Researcher: The target is a YlzJ-like protein from Bacillota: MPEVQYYAITKYNTTRNNPFSVVRLKEGVFEEYENGAWVQTAQYDPILIGEFVDYESINQAEALEIIKKRKNRNVQ

The starting nanobody, numbered sequentially along its chain, is: QVQLVESGGGLVQAGDSLRLACAASGITTSNFFMGWFRQAPGKEREYIARIDWSDGKAYYADSVKGRYTISRDNAKNTAYLQMNSLKPEDTANYYCAALIILGPIITRGNPVYWGQGTQVTVSS

A model of the two together, with the target as the first chain:
């Protein structure tokens, strides 16, 4: 498996391009992007045994673009 | 065909221990995850733990940390869930599941199999 995998979380009727959150899987551990930082979480571990399916696989460039758009939206 | 069969559930007293087993048949690779969930009546299914079959590394939900241990027996393609210091709140149907790793990226397209569950009831 690649060293880092990225996912757009699409729960609560959010979409790939405007997701609930962006997460990454690194060395068996999920991190969620929150307020400018990656925060370790067990919340999305069910992805790895197929129980949680409200997500889409994305690449790093897509993840960074979503994060960038969120910073711009938060600047009023 | 891949099948997962849970066993080891039952009725126990608070403070007791139980060991659940999930026997897999039909998996021909060591590239998979196996894990456990539970579901109490009227509640959403809850993730408990998983094990990476390739290296045996285990991961746990915070709700069961320190009380449950997941392990494996490679020769039998069987995962175990050791549950200690059981509480009435642990009463649930316990299900195992497996995700087969096929490519470099985990996606919704990876094959997933579920067991039918084993009941654990903890009386106070």
């Amino acid at each position: 498996m690649p060293e880092v995998q990225y996912y757009a979380i699409t729960k609560y009727n959010t979409t790939r391009n405007n997701p609930f959150s962006v997460v990454r899987l690194k060395e068996g551990v999920f991190e969620e992007y929150e307020n400018g930082a990656w925060v370790q979480t067990a919340q999305y571990d069910p992805i790895l045994i197929g129980e949680f399916v409200d997500y889409e696989s994305i690449n790093q460039a897509e993840a960074l673009e979503i994060i960038k758009k969120r910073k711009n939206r938060n600047v009023q | 065909q891949v099948q997962l069969v849970e066993s080891g559930g039952g009725l126990v007293q608070a403070g007791d221990s139980l060991r659940l087993a999930c026997a897999a048949s039909g998996i021909t690779t060591s590239n998979f995850f196996m894990g456990w969930f539970r579901q109490a009546p009227g509640k959403e299914r809850e993730y408990i733990a998983r094990i990476d079959w390739s290296d045996g590394k285990a991961y746990y939900a915070d709700s069961v940390k320190g009380r449950y241990t997941i392990s494996r027996d490679n020769a039998k393609n069987t995962a175990y869930l050791q549950m200690n210091s059981l509480k009435p709140e642990d009463t649930a149907n316990y299900y195992c599941a497996a995700l087969i790793i096929l490519g470099p990226i985990i996606t919704r397209g990876n094959p997933v199999y579920w067991g039918q569950g084993t009941q654990v009831t903890v009386s106070s």

What does the site look like?

Modeller: The nanobody's framework and CDR loops surround the target's helical L48 and I49, with arginines pairing with target D45 and E51. CDR3 makes backbone hydrogen bonds to target strand residues Q5, Y7 and Y55. Every structure and outcome here is computed rather than measured.

Researcher: In CDR2, R50 salt-bridges target D45 and contacts G28 and L48. In CDR3, I106 touches target M1 and L48 and bonds to Q5 and Y7. Judge R50W with I106S: does binding drop?

Modeller: Yes, predicted binding drops sharply. No reliable pose emerges, and losing either the charge pair or the hydrophobic contact could be responsible.

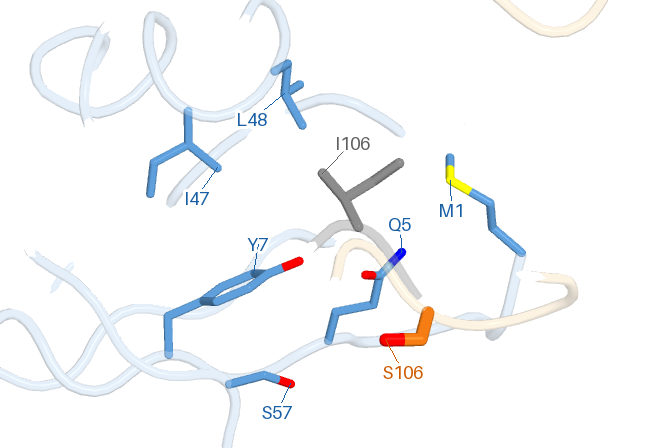
I106S overlaid on the earlier pose, with the old side chain gray, the new one orange and target residues, including M1 and L48, blue. These views use one predicted model apiece and draw its polar contacts as dashes; only those that persist from model to model count as bonds in the text.

Researcher: In CDR3, P104 grazes target M1, P2 and Q5, while I105 rests against the last two. Does binding survive P104G with I105L intact?

Modeller: No, it is predicted to weaken. Leucine keeps isoleucine's partners, but binder T107 loses its bond to target Y55, among other changes, suggesting the loop settles differently.

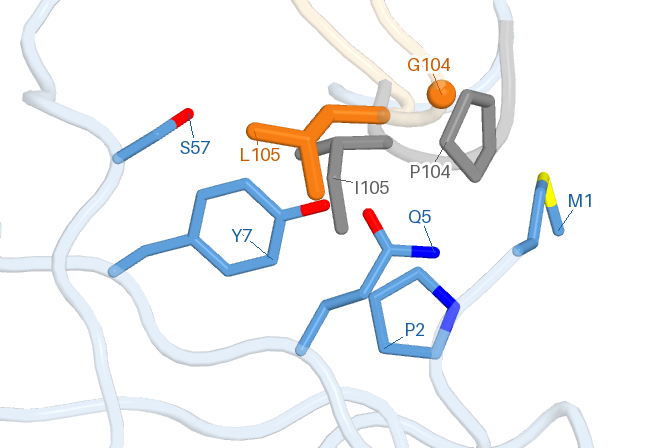
I105L and P104G near target M1, P2 and Q5.

Researcher: CDR1's F33 touches target L48, and CDR3's T107 bonds through its backbone to target Y55. Does F33M with T107L improve the fit?

Modeller: No, modelled binding worsens greatly. Without a dependable pose, neither replacement can be singled out.

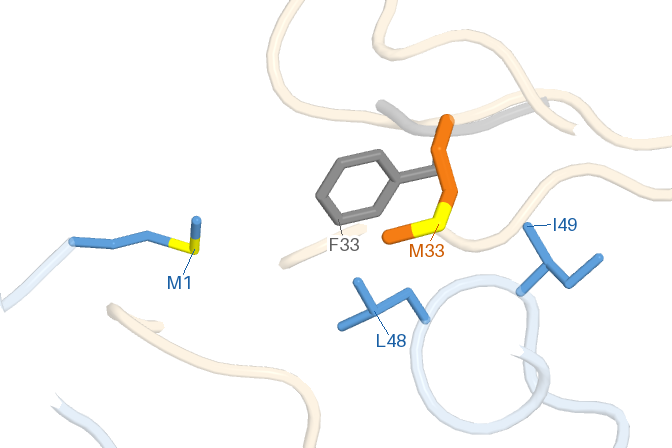
F33M overlaid on the earlier pose, near target L48 and I49.

Researcher: Does T107L alone, at that contact with target Y55, make the binder stickier?

Modeller: No, far less sticky in the prediction, again with no trustworthy pose. This replacement is damaging by itself, perhaps because threonine's small, branched side chain shapes the loop.

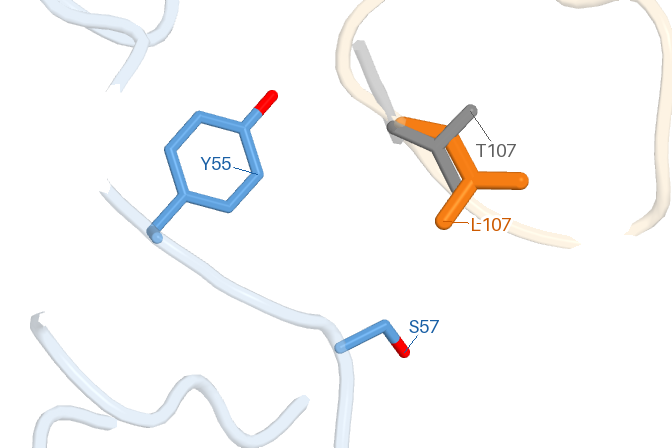
T107L beside target Y55 and S57.

Researcher: CDR2's Y59 meets target G28, and CDR3's L99 meets target L48 and I49. Which way does binding move with Y59V and L99V?

Modeller: Downward, by prediction. The pose shifts, and V59 keeps its partner while V99 only brushes its pair. Valine may be too short at 99.

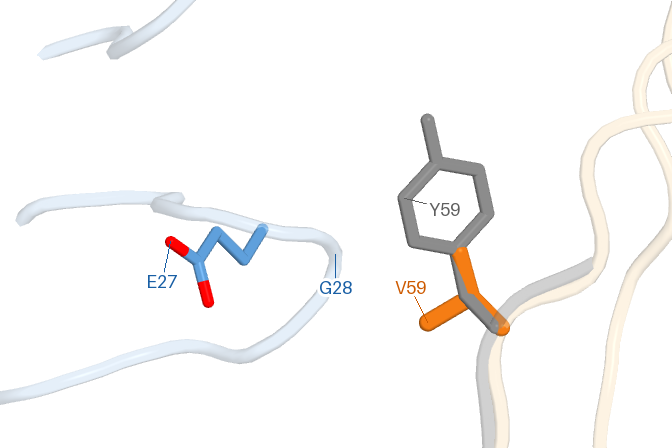
Y59V near target E27 and G28, with the old binder overlaid on the new pose.

Researcher: Is I106R, where isoleucine lies against target M1 and L48, an upgrade or a downgrade?

Modeller: A large predicted downgrade, with no convincing pose. A long, charged side chain probably suits those hydrophobic neighbours poorly.

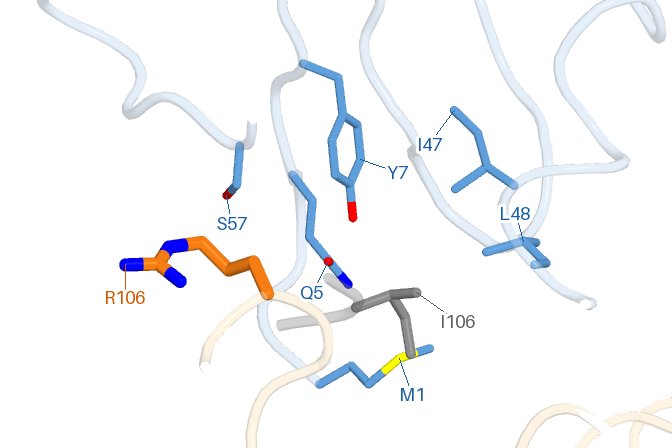
I106R overlaid on the earlier pose, near target M1 and L48.

Researcher: Judge P104Y with I106E, both at residues reaching target M1: does binding drop?

Modeller: Yes, computed binding falls steeply, and the pose is uncertain. Burying glutamate beside target L48 could be costly, though the tyrosine may contribute.

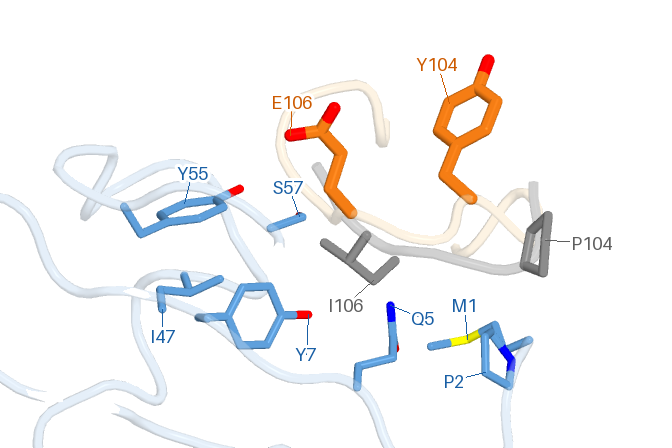
I106E and P104Y near target M1, Q5 and Y7.

Researcher: CDR3's G109 has no lasting target contact. Does binding survive G109D intact?

Modeller: Yes, and it is predicted to improve, making this the running best. Aspartate finds no steady partner either, so its contacts don't explain the gain.

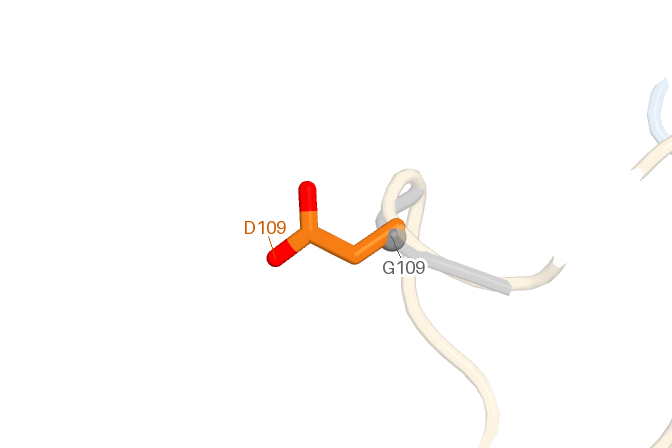
G109D, with no target residue close enough to draw.

Researcher: With D109 carried forward, does T107G improve the fit where threonine bonds to target Y55?

Modeller: No, expected binding is much worse. Glycine only skims target Y55 and S57. With leucine also disfavored, threonine's particular shape may hold this backbone in place.

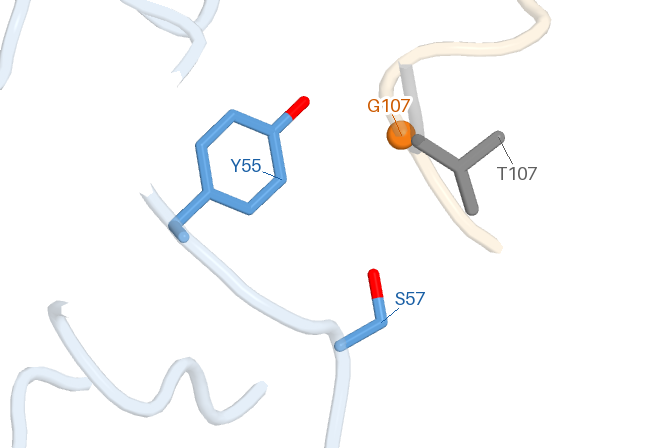
T107G beside target Y55 and S57.

Researcher: CDR3's R108 lies against target V53 and Y55, bonds to Y55 and now salt-bridges E56. Does R108K, with F33M at the target L48 contact, make the binder stickier?

Modeller: Yes, stickier as modelled, and both join the running best. Methionine preserves the hydrophobic contact. Lysine keeps arginine's partners and adds a hydrogen bond to target Y55's backbone, although binder T107 loses its own bond. Either replacement could supply the gain.

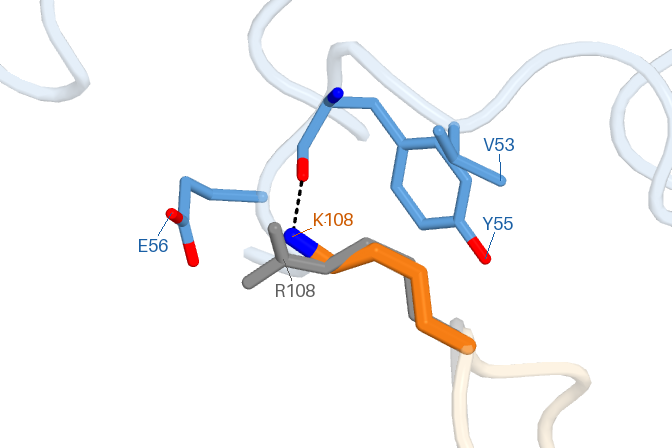
R108K beside target V53, Y55 and E56.

Researcher: R50 contacts target G28, D45, L48 and I49, and CDR3's A98 grazes that I49. Where does binding go with R50F and A98N?

Modeller: Far downward in the prediction, leaving no credible pose. Like tryptophan, phenylalanine cannot salt-bridge target D45, a plausible cause, though neither replacement comes alone.

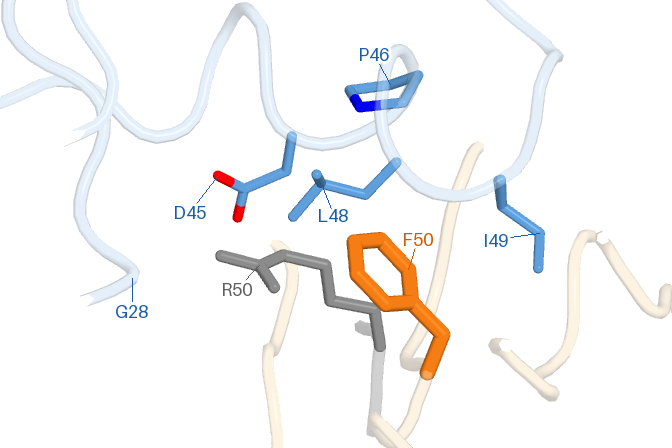
R50F near target G28, D45 and L48.

Researcher: Is L99Y, at the contact with target L48 and I49, an upgrade or a downgrade?

Modeller: A large computed downgrade. Tyrosine keeps both partners and reaches target G50, but binder R45 loses its packing against target E51. The ring may crowd a space sized for leucine.

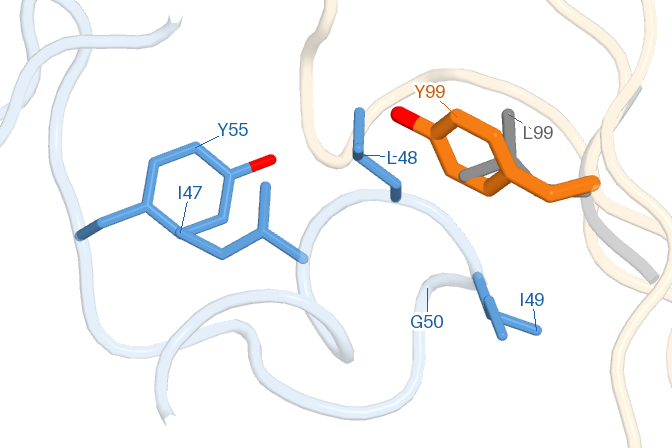
L99Y beside target L48, I49 and G50.

Researcher: CDR1's G35 brushes target I49, and I105 touches target P2 and Q5. Judge G35D with I105S: does binding drop?

Modeller: Yes, the predicted drop is severe, with no reliable pose. Charge near target I49, lost hydrophobic bulk at binder 105, or both could explain it.

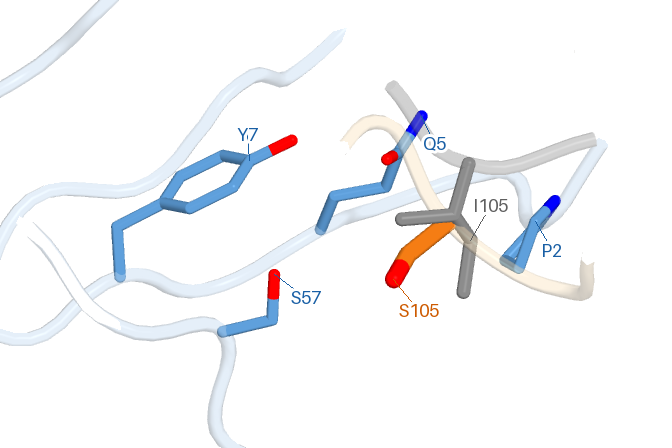
I105S near target P2, Q5 and Y7.

Researcher: Y59 touches target G28, while I106 meets target L48 and bonds to Y7. Does binding survive Y59F with I106N?

Modeller: No, it is expected to weaken greatly, and the pose is unresolved. Phenylalanine retains the ring, so polar asparagine seems the likelier cause.

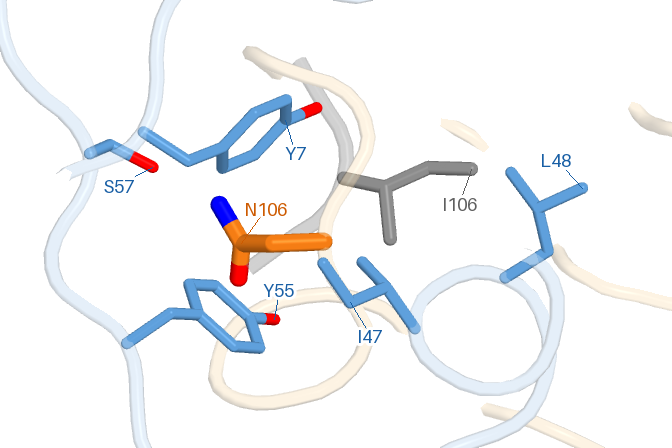
I106N near target Y7 and L48.

Researcher: CDR1's M34 has no steady target partner, and P104 now rests on target M1. Does M34L with P104G improve the fit?

Modeller: Yes, predicted binding improves, and both enter the running best. L34 still lacks a partner, G104 only grazes target M1, P2 and Q5, and binder K108 loses its salt bridge. These contacts leave the gain unexplained.

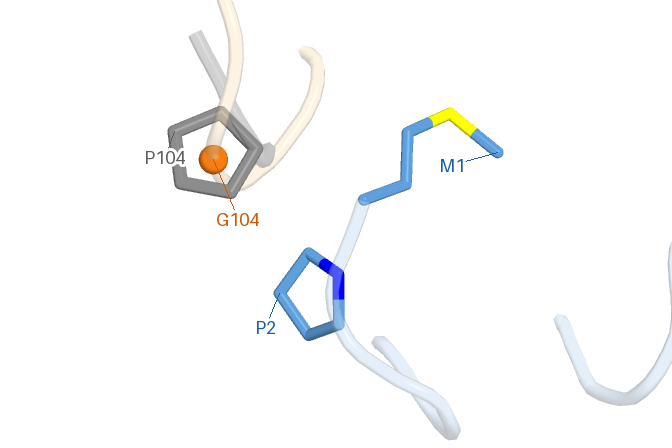
P104G beside target M1 and P2.

Researcher: I106 contacts target M1, Q5, Y7 and L48, and K108 holds target V53 and Y55. Does I106G with K108R make the binder stickier?

Modeller: No, much less sticky by prediction. The pose shifts, glycine makes only glancing contacts, and arginine has no steady partner. Arginine engaged the target in earlier designs, so losing isoleucine is the likelier cause.

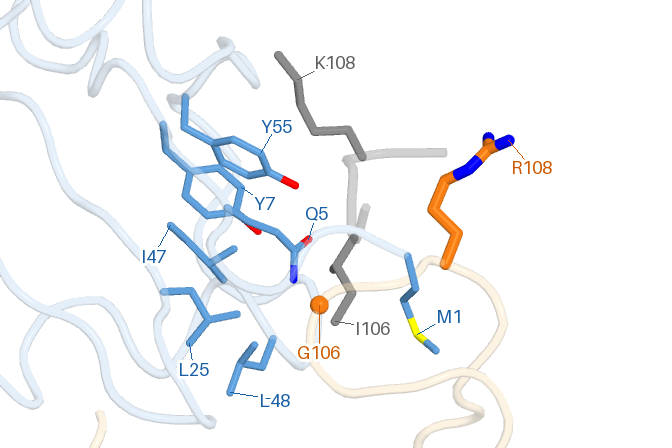
I106G and K108R near target Y7, L48 and Y55.

Researcher: G104 skims target M1, P2 and Q5, and I106 has the contacts just described. Which way does binding move with G104K and I106Y?

Modeller: Downward, as computed. Lysine meets target M1, while tyrosine meets target L25 and L48 but lacks the backbone bonds. The ring may preserve some hydrophobic contact while displacing the loop.

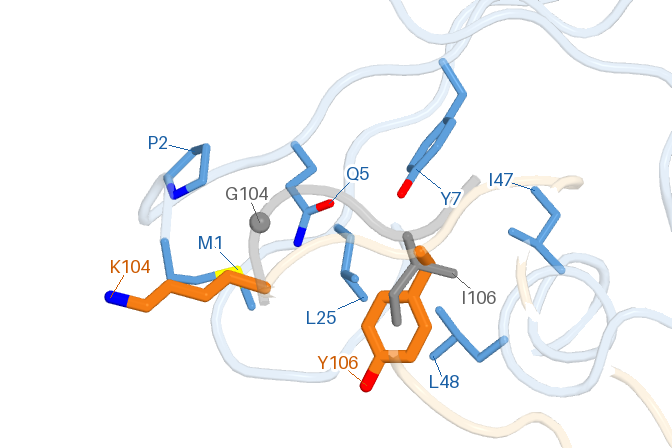
I106Y and G104K near target M1, L25 and L48.

Researcher: In CDR3, A97 grazes target I49 and I101 touches target M1. Is A97M with I101V an upgrade or a downgrade?

Modeller: This round is a large predicted downgrade, without a dependable pose. Methionine might crowd target I49, or valine might lose reach.

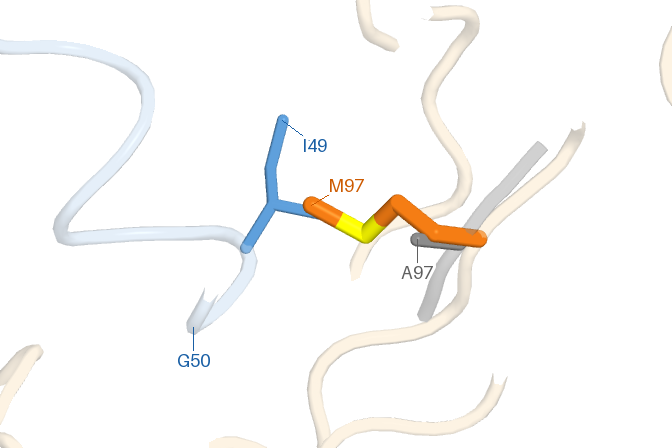
A97M overlaid on the earlier pose, near target I49 and G50.

Researcher: Which design is best overall?

Modeller: The one carrying F33M, M34L, P104G, R108K and G109D, which has a confidently modelled interface and is predicted to bind far better than the start: QVQLVESGGGLVQAGDSLRLACAASGITTSNFMLGWFRQAPGKEREYIARIDWSDGKAYYADSVKGRYTISRDNAKNTAYLQMNSLKPEDTANYYCAALIILGGIITKDNPVYWGQGTQVTVSS

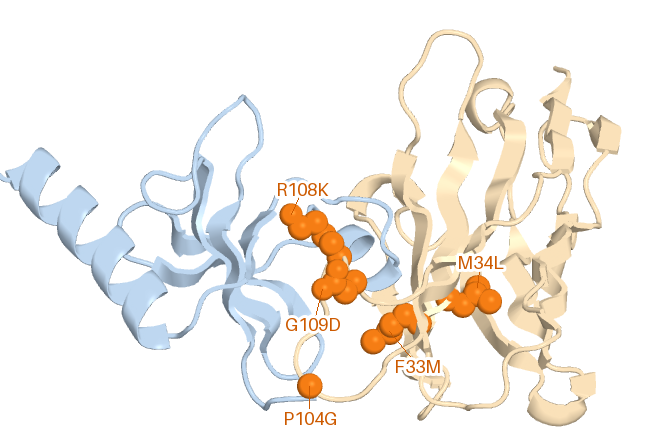
The final complex, with the target pale blue, the binder pale orange and side chains differing from the start as orange spheres.

Researcher: What does this target want from a binder?

Modeller: The predictions favor closely fitted hydrophobic side chains around target L48 and I49, supplied by binder M33, F37, Y47, L99 and I106. Positive R45 and R50 flank them, pairing with target E51 and D45, although the framework positions go untested.

In CDR3, they favor isoleucines at 105 and 106 against the target's N-terminal stretch, threonine at 107, and a long, positive side chain at 108 along target V53 and Y55. Aspartate at 109 helps without steady contact.

They argue most directly against tyrosine at 99, arginine at 106, and leucine or glycine at 107. Paired replacements also suggest avoiding aromatics at 50, small or polar residues at 106, and added bulk or charge at 35, 97 and 98, beside target I49.